# Editing a nanobody against a rhodanese domain-containing protein

The target was a rhodanese domain-containing protein from Percomorphaceae.

Target sequence: MAGADSGTVSYEELKQLLANNPNLFLVDVRNKDEWDNGHIPRAIHIQLDTVEAAFSMNPEDFRAKYGVGKPPLDSPNMVFYCRTGKRSAQGLCKVKHMGYVNVRNYPGSYTEWSEREGRGSS

Starting nanobody, numbered sequentially along the chain: QVQLVESGGGLVQPGRSLRLSCAASGYSGSFHFMAWYRQAPGKQRELVASIDKYGTAYYADSVKGRFTISRDNGKNTVYLQMNSLKPEDTAVYYCNVGYSNYWGQGTQVTVSS

The two are predicted to dock like this:
Amino acid sequence: MAGADSGTVSYEELKQLLANNPNLFLVDVRNKDEWDNGHIPRAIHIQLDTVEAAFSMNPEDFRAKYGVGKPPLDSPNMVFYCRTGKRSAQGLCKVKHMGYVNVRNYPGSYTEWSEREGRGSS
Amino acid sequence: QVQLVESGGGLVQPGRSLRLSCAASGYSGSFHFMAWYRQAPGKQRELVASIDKYGTAYYADSVKGRFTISRDNGKNTVYLQMNSLKPEDTAVYYCNVGYSNYWGQGTQVTVSS
């Protein structure tokens, strides 16, 4: 069967989501030093080795820790990224097992994002 | 229960400035990011600017160089300084915090000569 997995987001789609979807839930699973050196707007930092613990929290604890509401299991708005797409695919697999069936990966990740955004303005 | 109160809108001539404020209350923690959206009549709501708790800001291309977002983490308050206003900036401006469907009443900005 053609595995046209709708589980990915392109750079162009992500730009559209950032502009038009106030419910976008964007997760950066990179290490803190990578996050501190730059990240995608609206992203929330949940390092890969803490993803399962984060999404196991009740909603109040999640909001207290991350400063944003925990998404519902059926949210169509969850996107994970890392530096090059590998770690975010692992994080996505973890949350799918927890019932987040619509989560998507941005495989271009921060490498593509920083190149594309820097080309036009800096 | 989170409450969002926008203020600072008004009627101004092109080229003038306005400063919007939004206070978020009803939650004792810090929000990861705060953002300004706007919605003109007949158009979809669009992101204007966002800023995370570390001070990293993002701007829509249409407002870069004219608008500046800032926040006061101790008060859960976000500001939007809007310089060199144009008629196309006319809209209701809303603030938003984190992943939420909460929208206050917004504050009207009208730029008209």

All structures and effects on binding described here were predicted by computer, not measured.

## Aromatic contacts across the CDRs

Round 1 tried Y58N+Y99H, which ranked worse than the starting design. The binder's Tyr58, in CDR2, had rested on the target's Pro41, and its Tyr99, in CDR3, on the target's Phe25. Smaller, polar replacements offer less surface to such nonpolar partners, a possible cause. The variant could not be placed reliably, so its contacts were unknown.

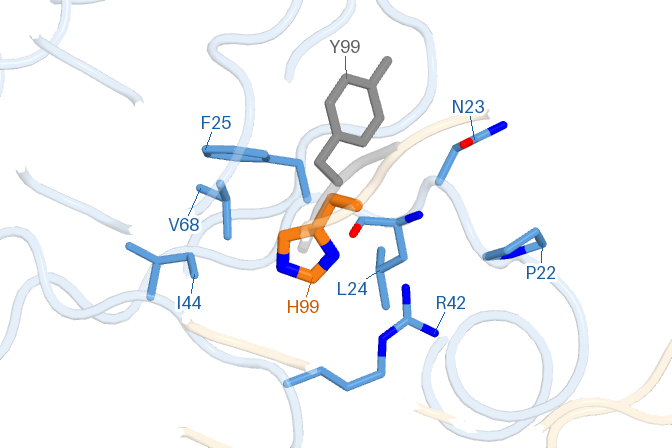
Y99H near the target's Pro22, Phe25 and Val68, with the old side chain in gray, the new one in orange and target residues in blue. Dashes in these pictures mark polar contacts in a single prediction; the discussion ignores those that don't recur across predictions.

In round 2, S30H+H32S in CDR1 also ranked worse, and its position on the target was uncertain. The binder's Ser30 had only grazed the target's Gly67. Its His32 had done much more, hydrogen bonding to the backbone of the target's Ala43, lying against Ile44 and Gly67, and pairing backbone to backbone with Gly67. Serine was probably too short to stand in for the ring.

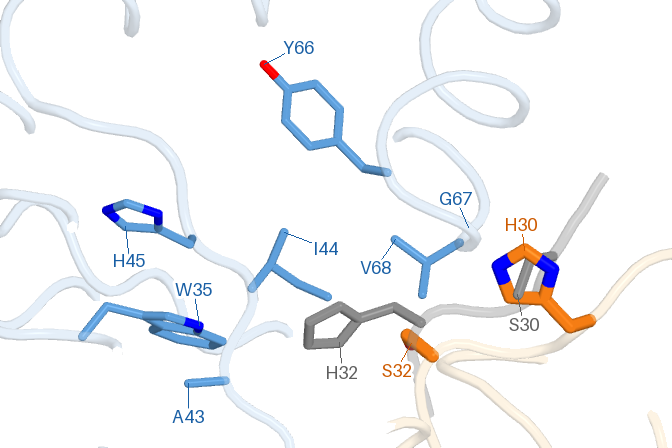
H32S and S30H with the target's Ala43, Ile44 and Gly67.

F33I+S50G, in round 3, ranked below the parent sequence. The binder's Phe33, in CDR1, had leaned on the target's Arg42, while its Ser50, in CDR2, had brushed Pro41 and Arg42. Aromatic faces suit arginine's flat, charged group, so isoleucine may have been a poorer partner, although no dependable complex emerged to show this.

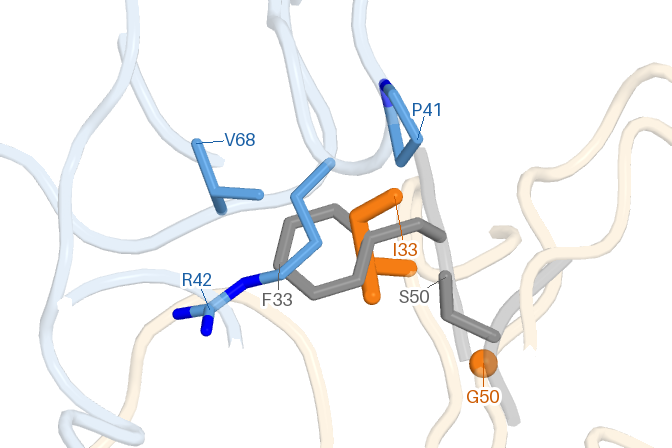
F33I and S50G beside the target's Pro41, Arg42 and Val68.

Round 4 brought Y27P+D52M and a worse ranking, again without a trustworthy placement. Proline removed the CDR1 ring that had lain on the target's Arg63, and it also restricts the backbone. Methionine removed the CDR2 carboxylate that had hydrogen bonded to the target's His39. Either loss could have mattered.

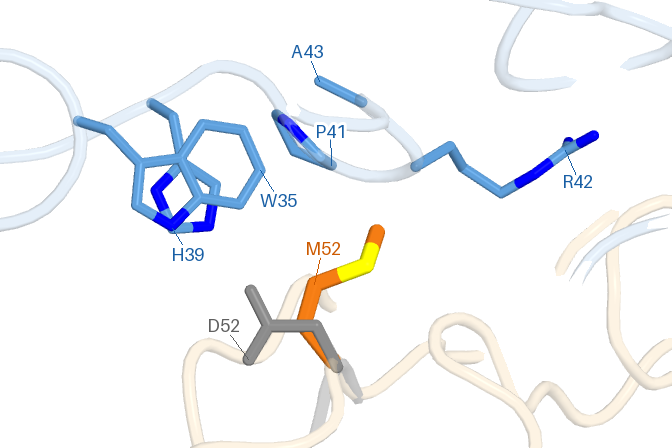
D52M, overlaid on the parent's pose, near the target's Trp35, His39 and Pro41.

With F33H+Y99S in round 5, the ranking hardly moved, and the starting design remained the parent sequence. The binder's His33 only skimmed the target's Arg42 and Val68, its Ser99 made faint contacts around Phe25, and its Asn101 lost a hydrogen bond to the target's Asn23. These thinner contacts did not explain the steady result, but it suggested that Tyr99 was dispensable.

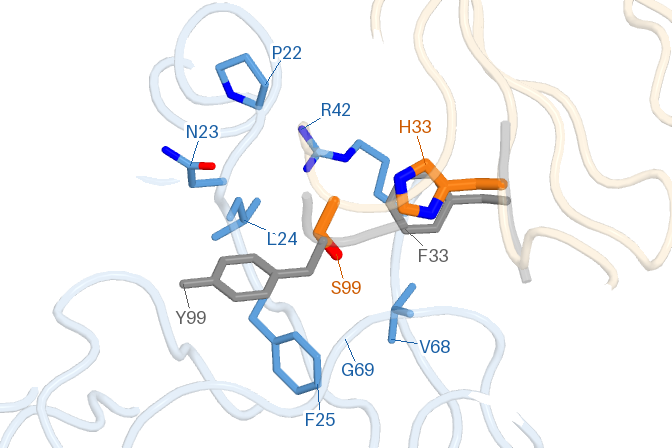
Y99S and F33H with the target's Asn23, Phe25, Arg42 and Val68.

## CDR1 and the target's Arg63

Round 6 tested Y27W+S100I, which ranked better and became the parent sequence. The binder's Trp27 kept tyrosine's contact with the target's Arg63 and extended onto Gly67. In CDR3, Ser100 had lightly touched the target's Pro22 and Asn23, and Ile100 just reached Asn23. The broader ring at position 27 was the likelier contributor, though the edits were not separated.

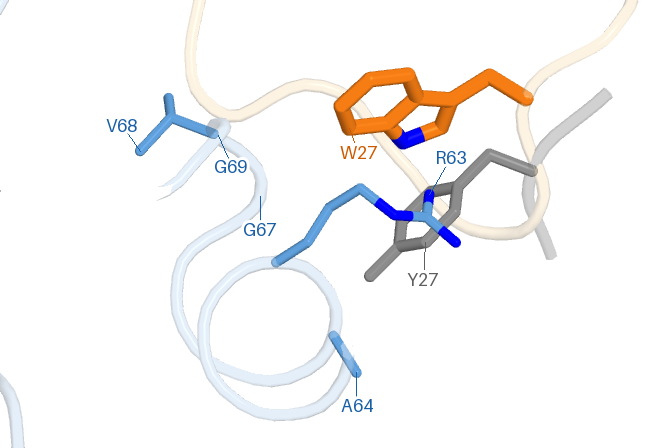
Y27W alongside the target's Arg63, Ala64 and Gly67.

F33I+G98D ranked far worse in round 7 and yielded no reliable complex. Isoleucine again replaced the ring facing the target's Arg42. In CDR3, aspartate put a charged side chain where the binder's Gly98 had sat close to the target's Pro22. Crowding or the burial of that charge may have added to the cost.

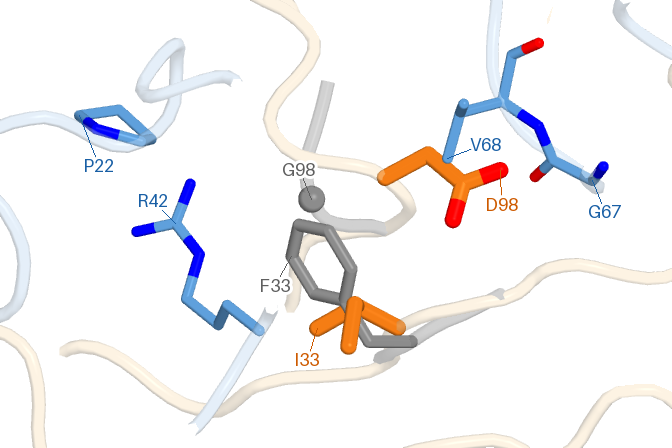
F33I and G98D, superimposed on the parent's pose, with the target's Pro22, Arg42 and Val68.

Round 8, W27E+S28W, ranked about level with the parent sequence and was not kept. The binder's Glu27 made only slight contact with the target's Arg63, despite their opposite charges. Position 28, previously without a steady contact, now laid its tryptophan over the target's Arg63, Gly67 and Val68, while the binder's Tyr99 lost contact with Gly69. This patch apparently accepted a ring from either CDR1 position.

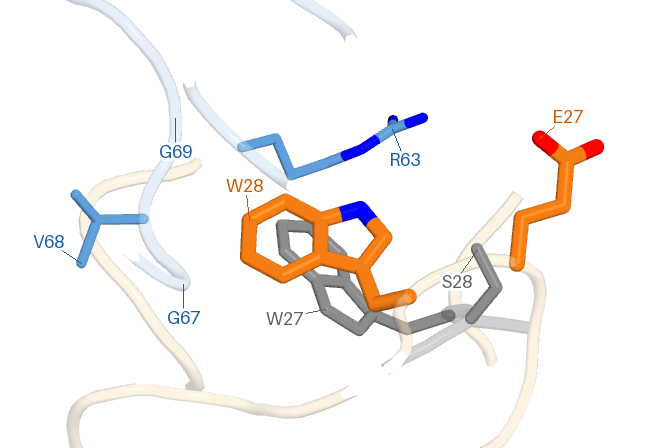
S28W and W27E next to the target's Arg63, Gly67 and Val68.

## The region around the target's Trp35

In round 9, Y54E+Y99T ranked better, and both edits were carried forward. The binder's Tyr54, in CDR2, had rested against the target's Trp35. Glu54 hydrogen bonded to it instead, as a carboxylate can with an indole NH, although this put it near the like charge of the target's Asp36. The binder's Thr99 gave up tyrosine's contacts with the target's Phe25 and Gly69 for a light touch on Gly69, and its His32 lost contact with Val68. The new hydrogen bond may have outweighed these losses.

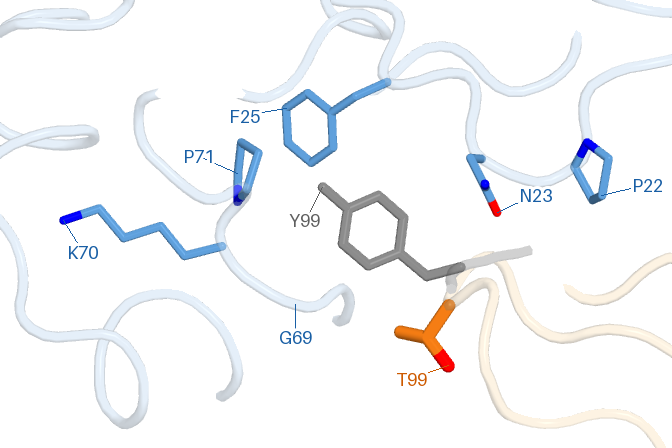
Y99T among the target's Asn23, Phe25 and Gly69.

Round 10 combined H32W+E54R and ranked far worse, with no credible placement. In the parent sequence, the binder's His32 sat against the target's Trp35, Ile44 and Gly67 while bonding to the Ala43 backbone, a site that tryptophan may have overfilled. Arg54 might have complemented the target's Asp36, but it could not accept a hydrogen bond from Trp35 as glutamate could.

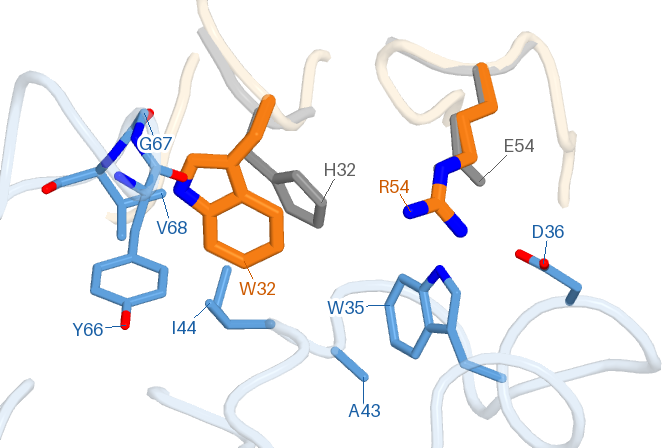
H32W and E54R, mapped onto the parent's pose, near the target's Trp35, Asp36, Ala43 and Ile44.

The ranking was also far worse for H32R+Y58K in round 11, and the binding arrangement was unresolved. Arginine put a long, charged chain in place of the binder's compact His32. Lysine replaced its Tyr58, which in this parent both covered the target's Pro41 and hydrogen bonded to the His39 backbone. Flexible cations were probably poor substitutes for rings that combined shape with polar bonding.

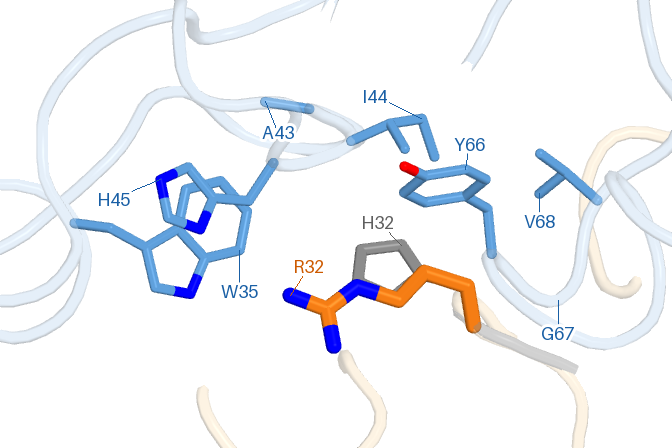
H32R, placed on the parent's pose, with the target's Trp35, Ala43, Ile44 and Gly67.

S28E+T99A, tried in round 12, ranked far worse. The binder's Ser28 had made a backbone hydrogen bond with the target's Arg63, and its Thr99 had merely grazed Gly69. Neither edit obviously removed a major side-chain contact, and the variant had no reliable placement, so the contacts left this large drop unexplained.

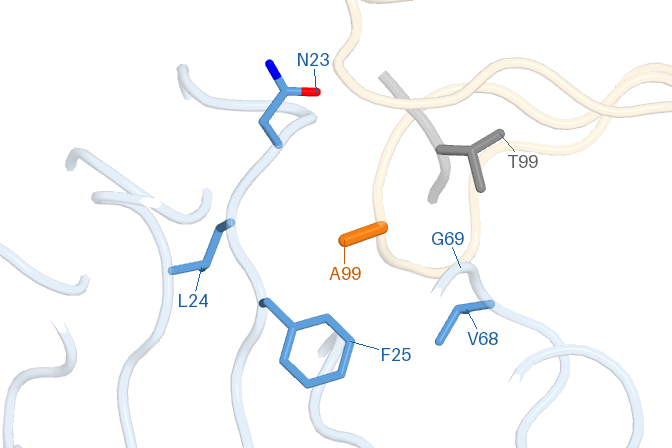
T99A near the target's Phe25, Val68 and Gly69.

Round 13 introduced S30L+H32M, which ranked worse. The binder's Leu30, like serine, only brushed the target's Gly67. Its Met32 still lay against the target's Trp35 and Gly67 and kept the backbone pairing with Gly67, but lost both the Ile44 contact and the hydrogen bond to Ala43. This suggested that nonpolar bulk could do only part of histidine's job.

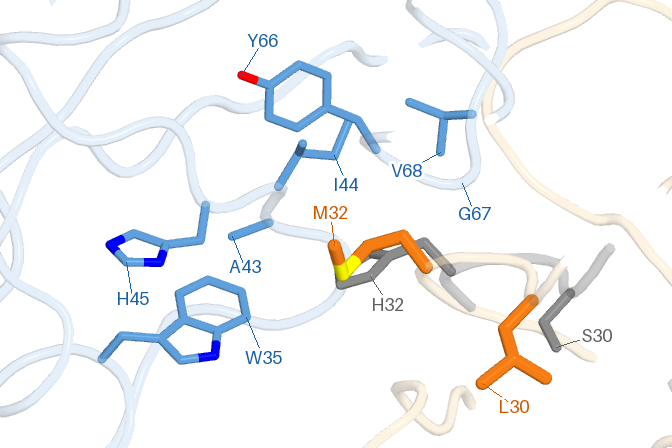
H32M and S30L beside the target's Trp35, Ala43, Ile44 and Gly67.

## CDR3 and the target's Gly67–Pro71 loop

Round 14, F31L+T99F, ranked better and supplied the next parent sequence. In CDR1, Leu31 touched the target's Gly67 as lightly as phenylalanine had. In CDR3, Phe99 turned threonine's marginal contact into packing against the target's Arg63, Val68 and Gly69, and the binder's His32 regained Val68. A ring can lie close against valine and the exposed backbone of glycine, which made Phe99 the more plausible source of the gain.

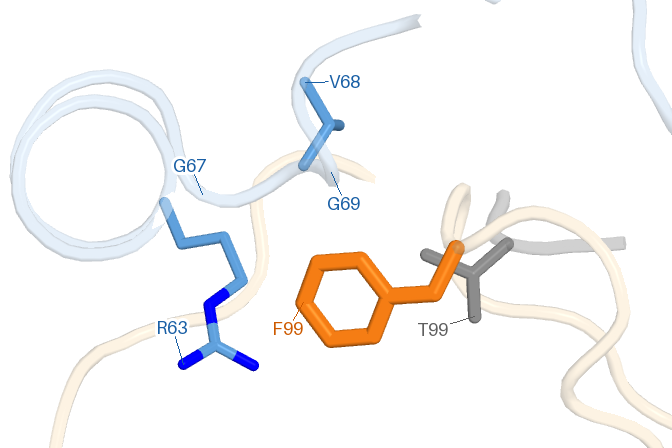
T99F with the target's Arg63, Val68 and Gly69.

In round 15, F33W+I100T ranked far worse and could not be positioned with confidence. Tryptophan enlarged the binder's ring at position 33, which had contacted the target's Arg42 and Val68. Threonine made position 100 smaller and more polar, where isoleucine had skirted the target's Asn23, Pro71 and Pro72. This round alone could not tell which edit was responsible.

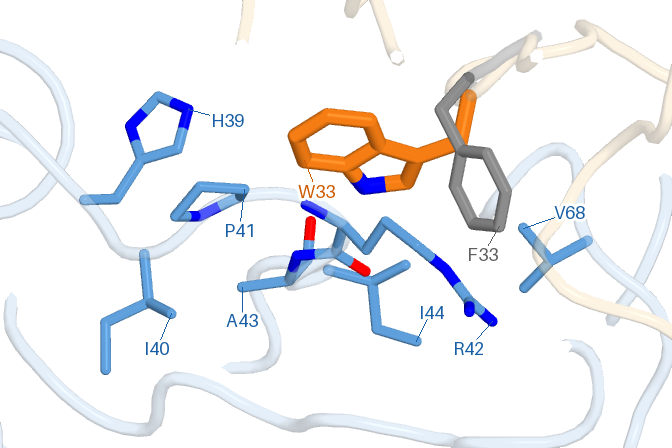
F33W, overlaid on the parent's pose, near the target's Arg42, Ile44 and Val68.

S30Y+G98D ranked far worse in round 16, with the complex again uncertain. Tyrosine added bulk where the binder's Ser30 had just reached the target's Gly67. The binder's Gly98 had by now formed a backbone hydrogen bond with the target's Gly69, and an aspartate side chain may have obstructed so close an approach.

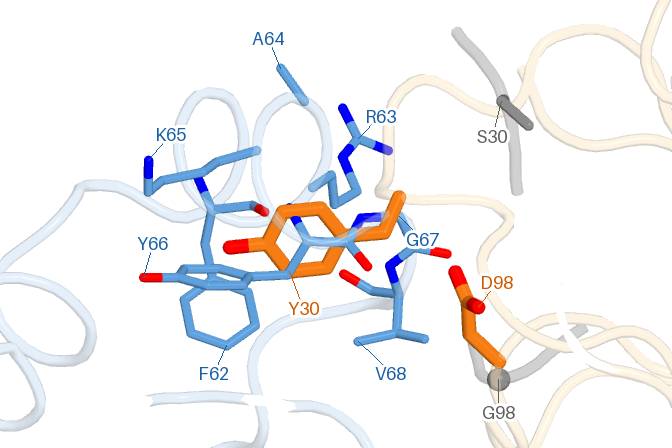
G98D and S30Y, superimposed on the parent's pose, with the target's Arg63, Gly67 and Val68.

Round 17 tried F33Y+G98Y, and it too ranked far worse. The binder's Tyr33 hydrogen bonded to the backbones of the target's Arg42 and Ala43 and lay against Arg42 and Ile44. Its Tyr98 met Arg42 but lost glycine's bond to Gly69. The whole nanobody settled differently: its Phe99 picked up the target's Phe25, but its His32 left Trp35, its framework Leu47 left Leu18, and its Asp52 lost the bond to His39. The new contacts seemingly came at the expense of the wider fit.

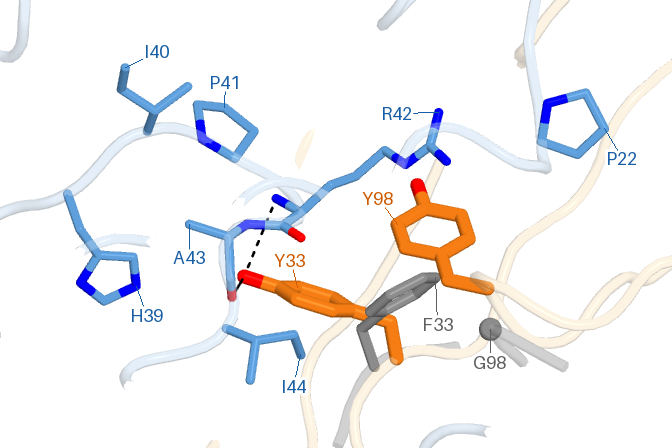
G98Y and F33Y beside the target's Pro22, Arg42, Ala43 and Ile44.

F33W+I100F ranked better in round 18 and was adopted. The binder's Trp33 kept the target's Arg42 but not Val68. Its Phe100 spread across the target's Asn23, Gly69, Lys70 and Pro71, far more fully than isoleucine had engaged that surface. The binder's Phe99 exchanged the target's Gly69 for Gly67, and its His32 lost Val68. This variant differed from that of round 15 only at position 100, so phenylalanine was clearly favored over threonine there, probably for its broad nonpolar face. The contribution of Trp33 itself remained unknown.

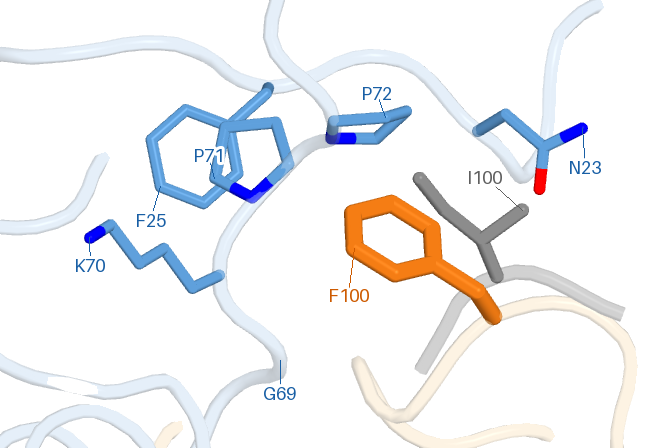
I100F with the target's Asn23, Gly69, Lys70 and Pro71.

Round 19 paired E54G+F100Y and ranked worse than the parent sequence. The binder's Glu54 had both hydrogen bonded to and rested against the target's Trp35, whereas glycine made no steady contact. Its Tyr100 kept the target's Asn23 and Pro71 and added Pro72 and a hydrogen bond to Ser75, but left Gly69 and Lys70. The binder's His32 recovered Val68. Either the lost Trp35 contact or the displaced ring could have accounted for the decline.

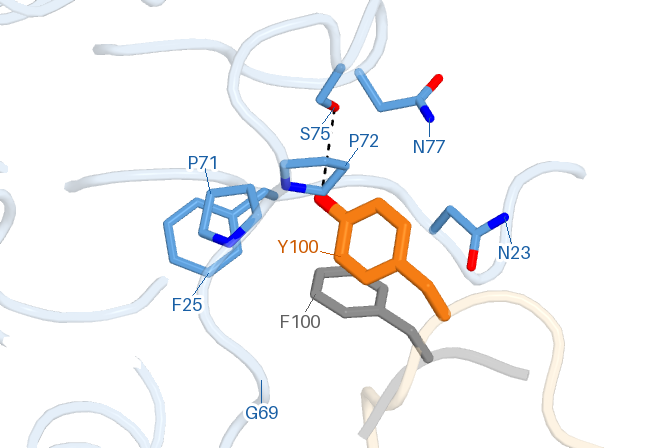
F100Y near the target's Asn23, Pro71, Pro72 and Ser75.

## The whole interface

The best design came from round 18 and differed from the start by Y27W+F31L+F33W+Y54E+Y99F+S100F. It ranked far better than the starting design, although its predicted interface was only moderately confident.

Final nanobody: QVQLVESGGGLVQPGRSLRLSCAASGWSGSLHWMAWYRQAPGKQRELVASIDKEGTAYYADSVKGRFTISRDNGKNTVYLQMNSLKPEDTAVYYCNVGFFNYWGQGTQVTVSS

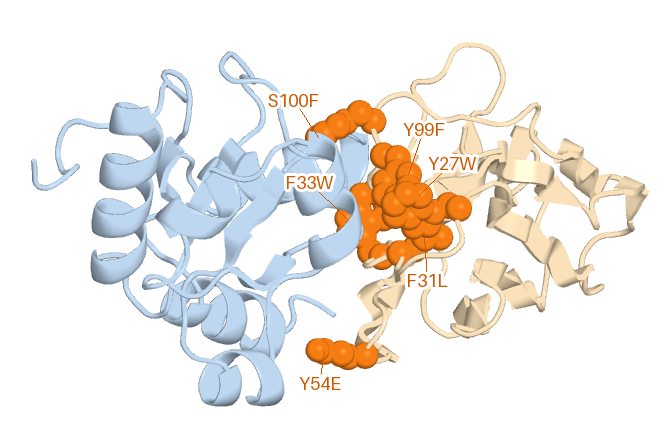
The final complex, with the target in pale blue, the binder in pale orange and the side chains that differ from the start as orange spheres.

The predictions favored broad aromatic side chains along the target's arginines and its Gly67–Pro71 loop. The binder's Trp27 covered Arg63 and Ala64, Trp33 faced Arg42, Phe99 lay on Arg63, Gly67 and Val68, and Phe100 spanned Asn23 and Gly69 to Pro71. Of these, position 99 also tolerated small polar residues, and the ring at 27 could move to 28.

They also favored keeping the binder's His32, a compact ring that packed among the target's Trp35, Ile44 and Gly67 while bonding to Ala43, and its Gly98, whose backbone met the target's Gly69. In CDR2, the preferred side chains were hydrogen-bonding ones: Asp52 for the target's His39, Glu54 for Trp35, and Tyr58 for Lys15, with its ring on Pro41. The unedited framework completed the interface, with Tyr37 bonding to the target's Arg42, Tyr37 and Trp103 against Pro22, and Leu47 against Leu18 and Ala19.

The changes the predictions argued against were replacing the binder's His32, adding charge or bulk at 98, removing the ring at 33 or 58, putting arginine or glycine at 54, and placing threonine at 100 alongside Trp33. Because every round paired edits, most of these preferences remained inferences about individual positions.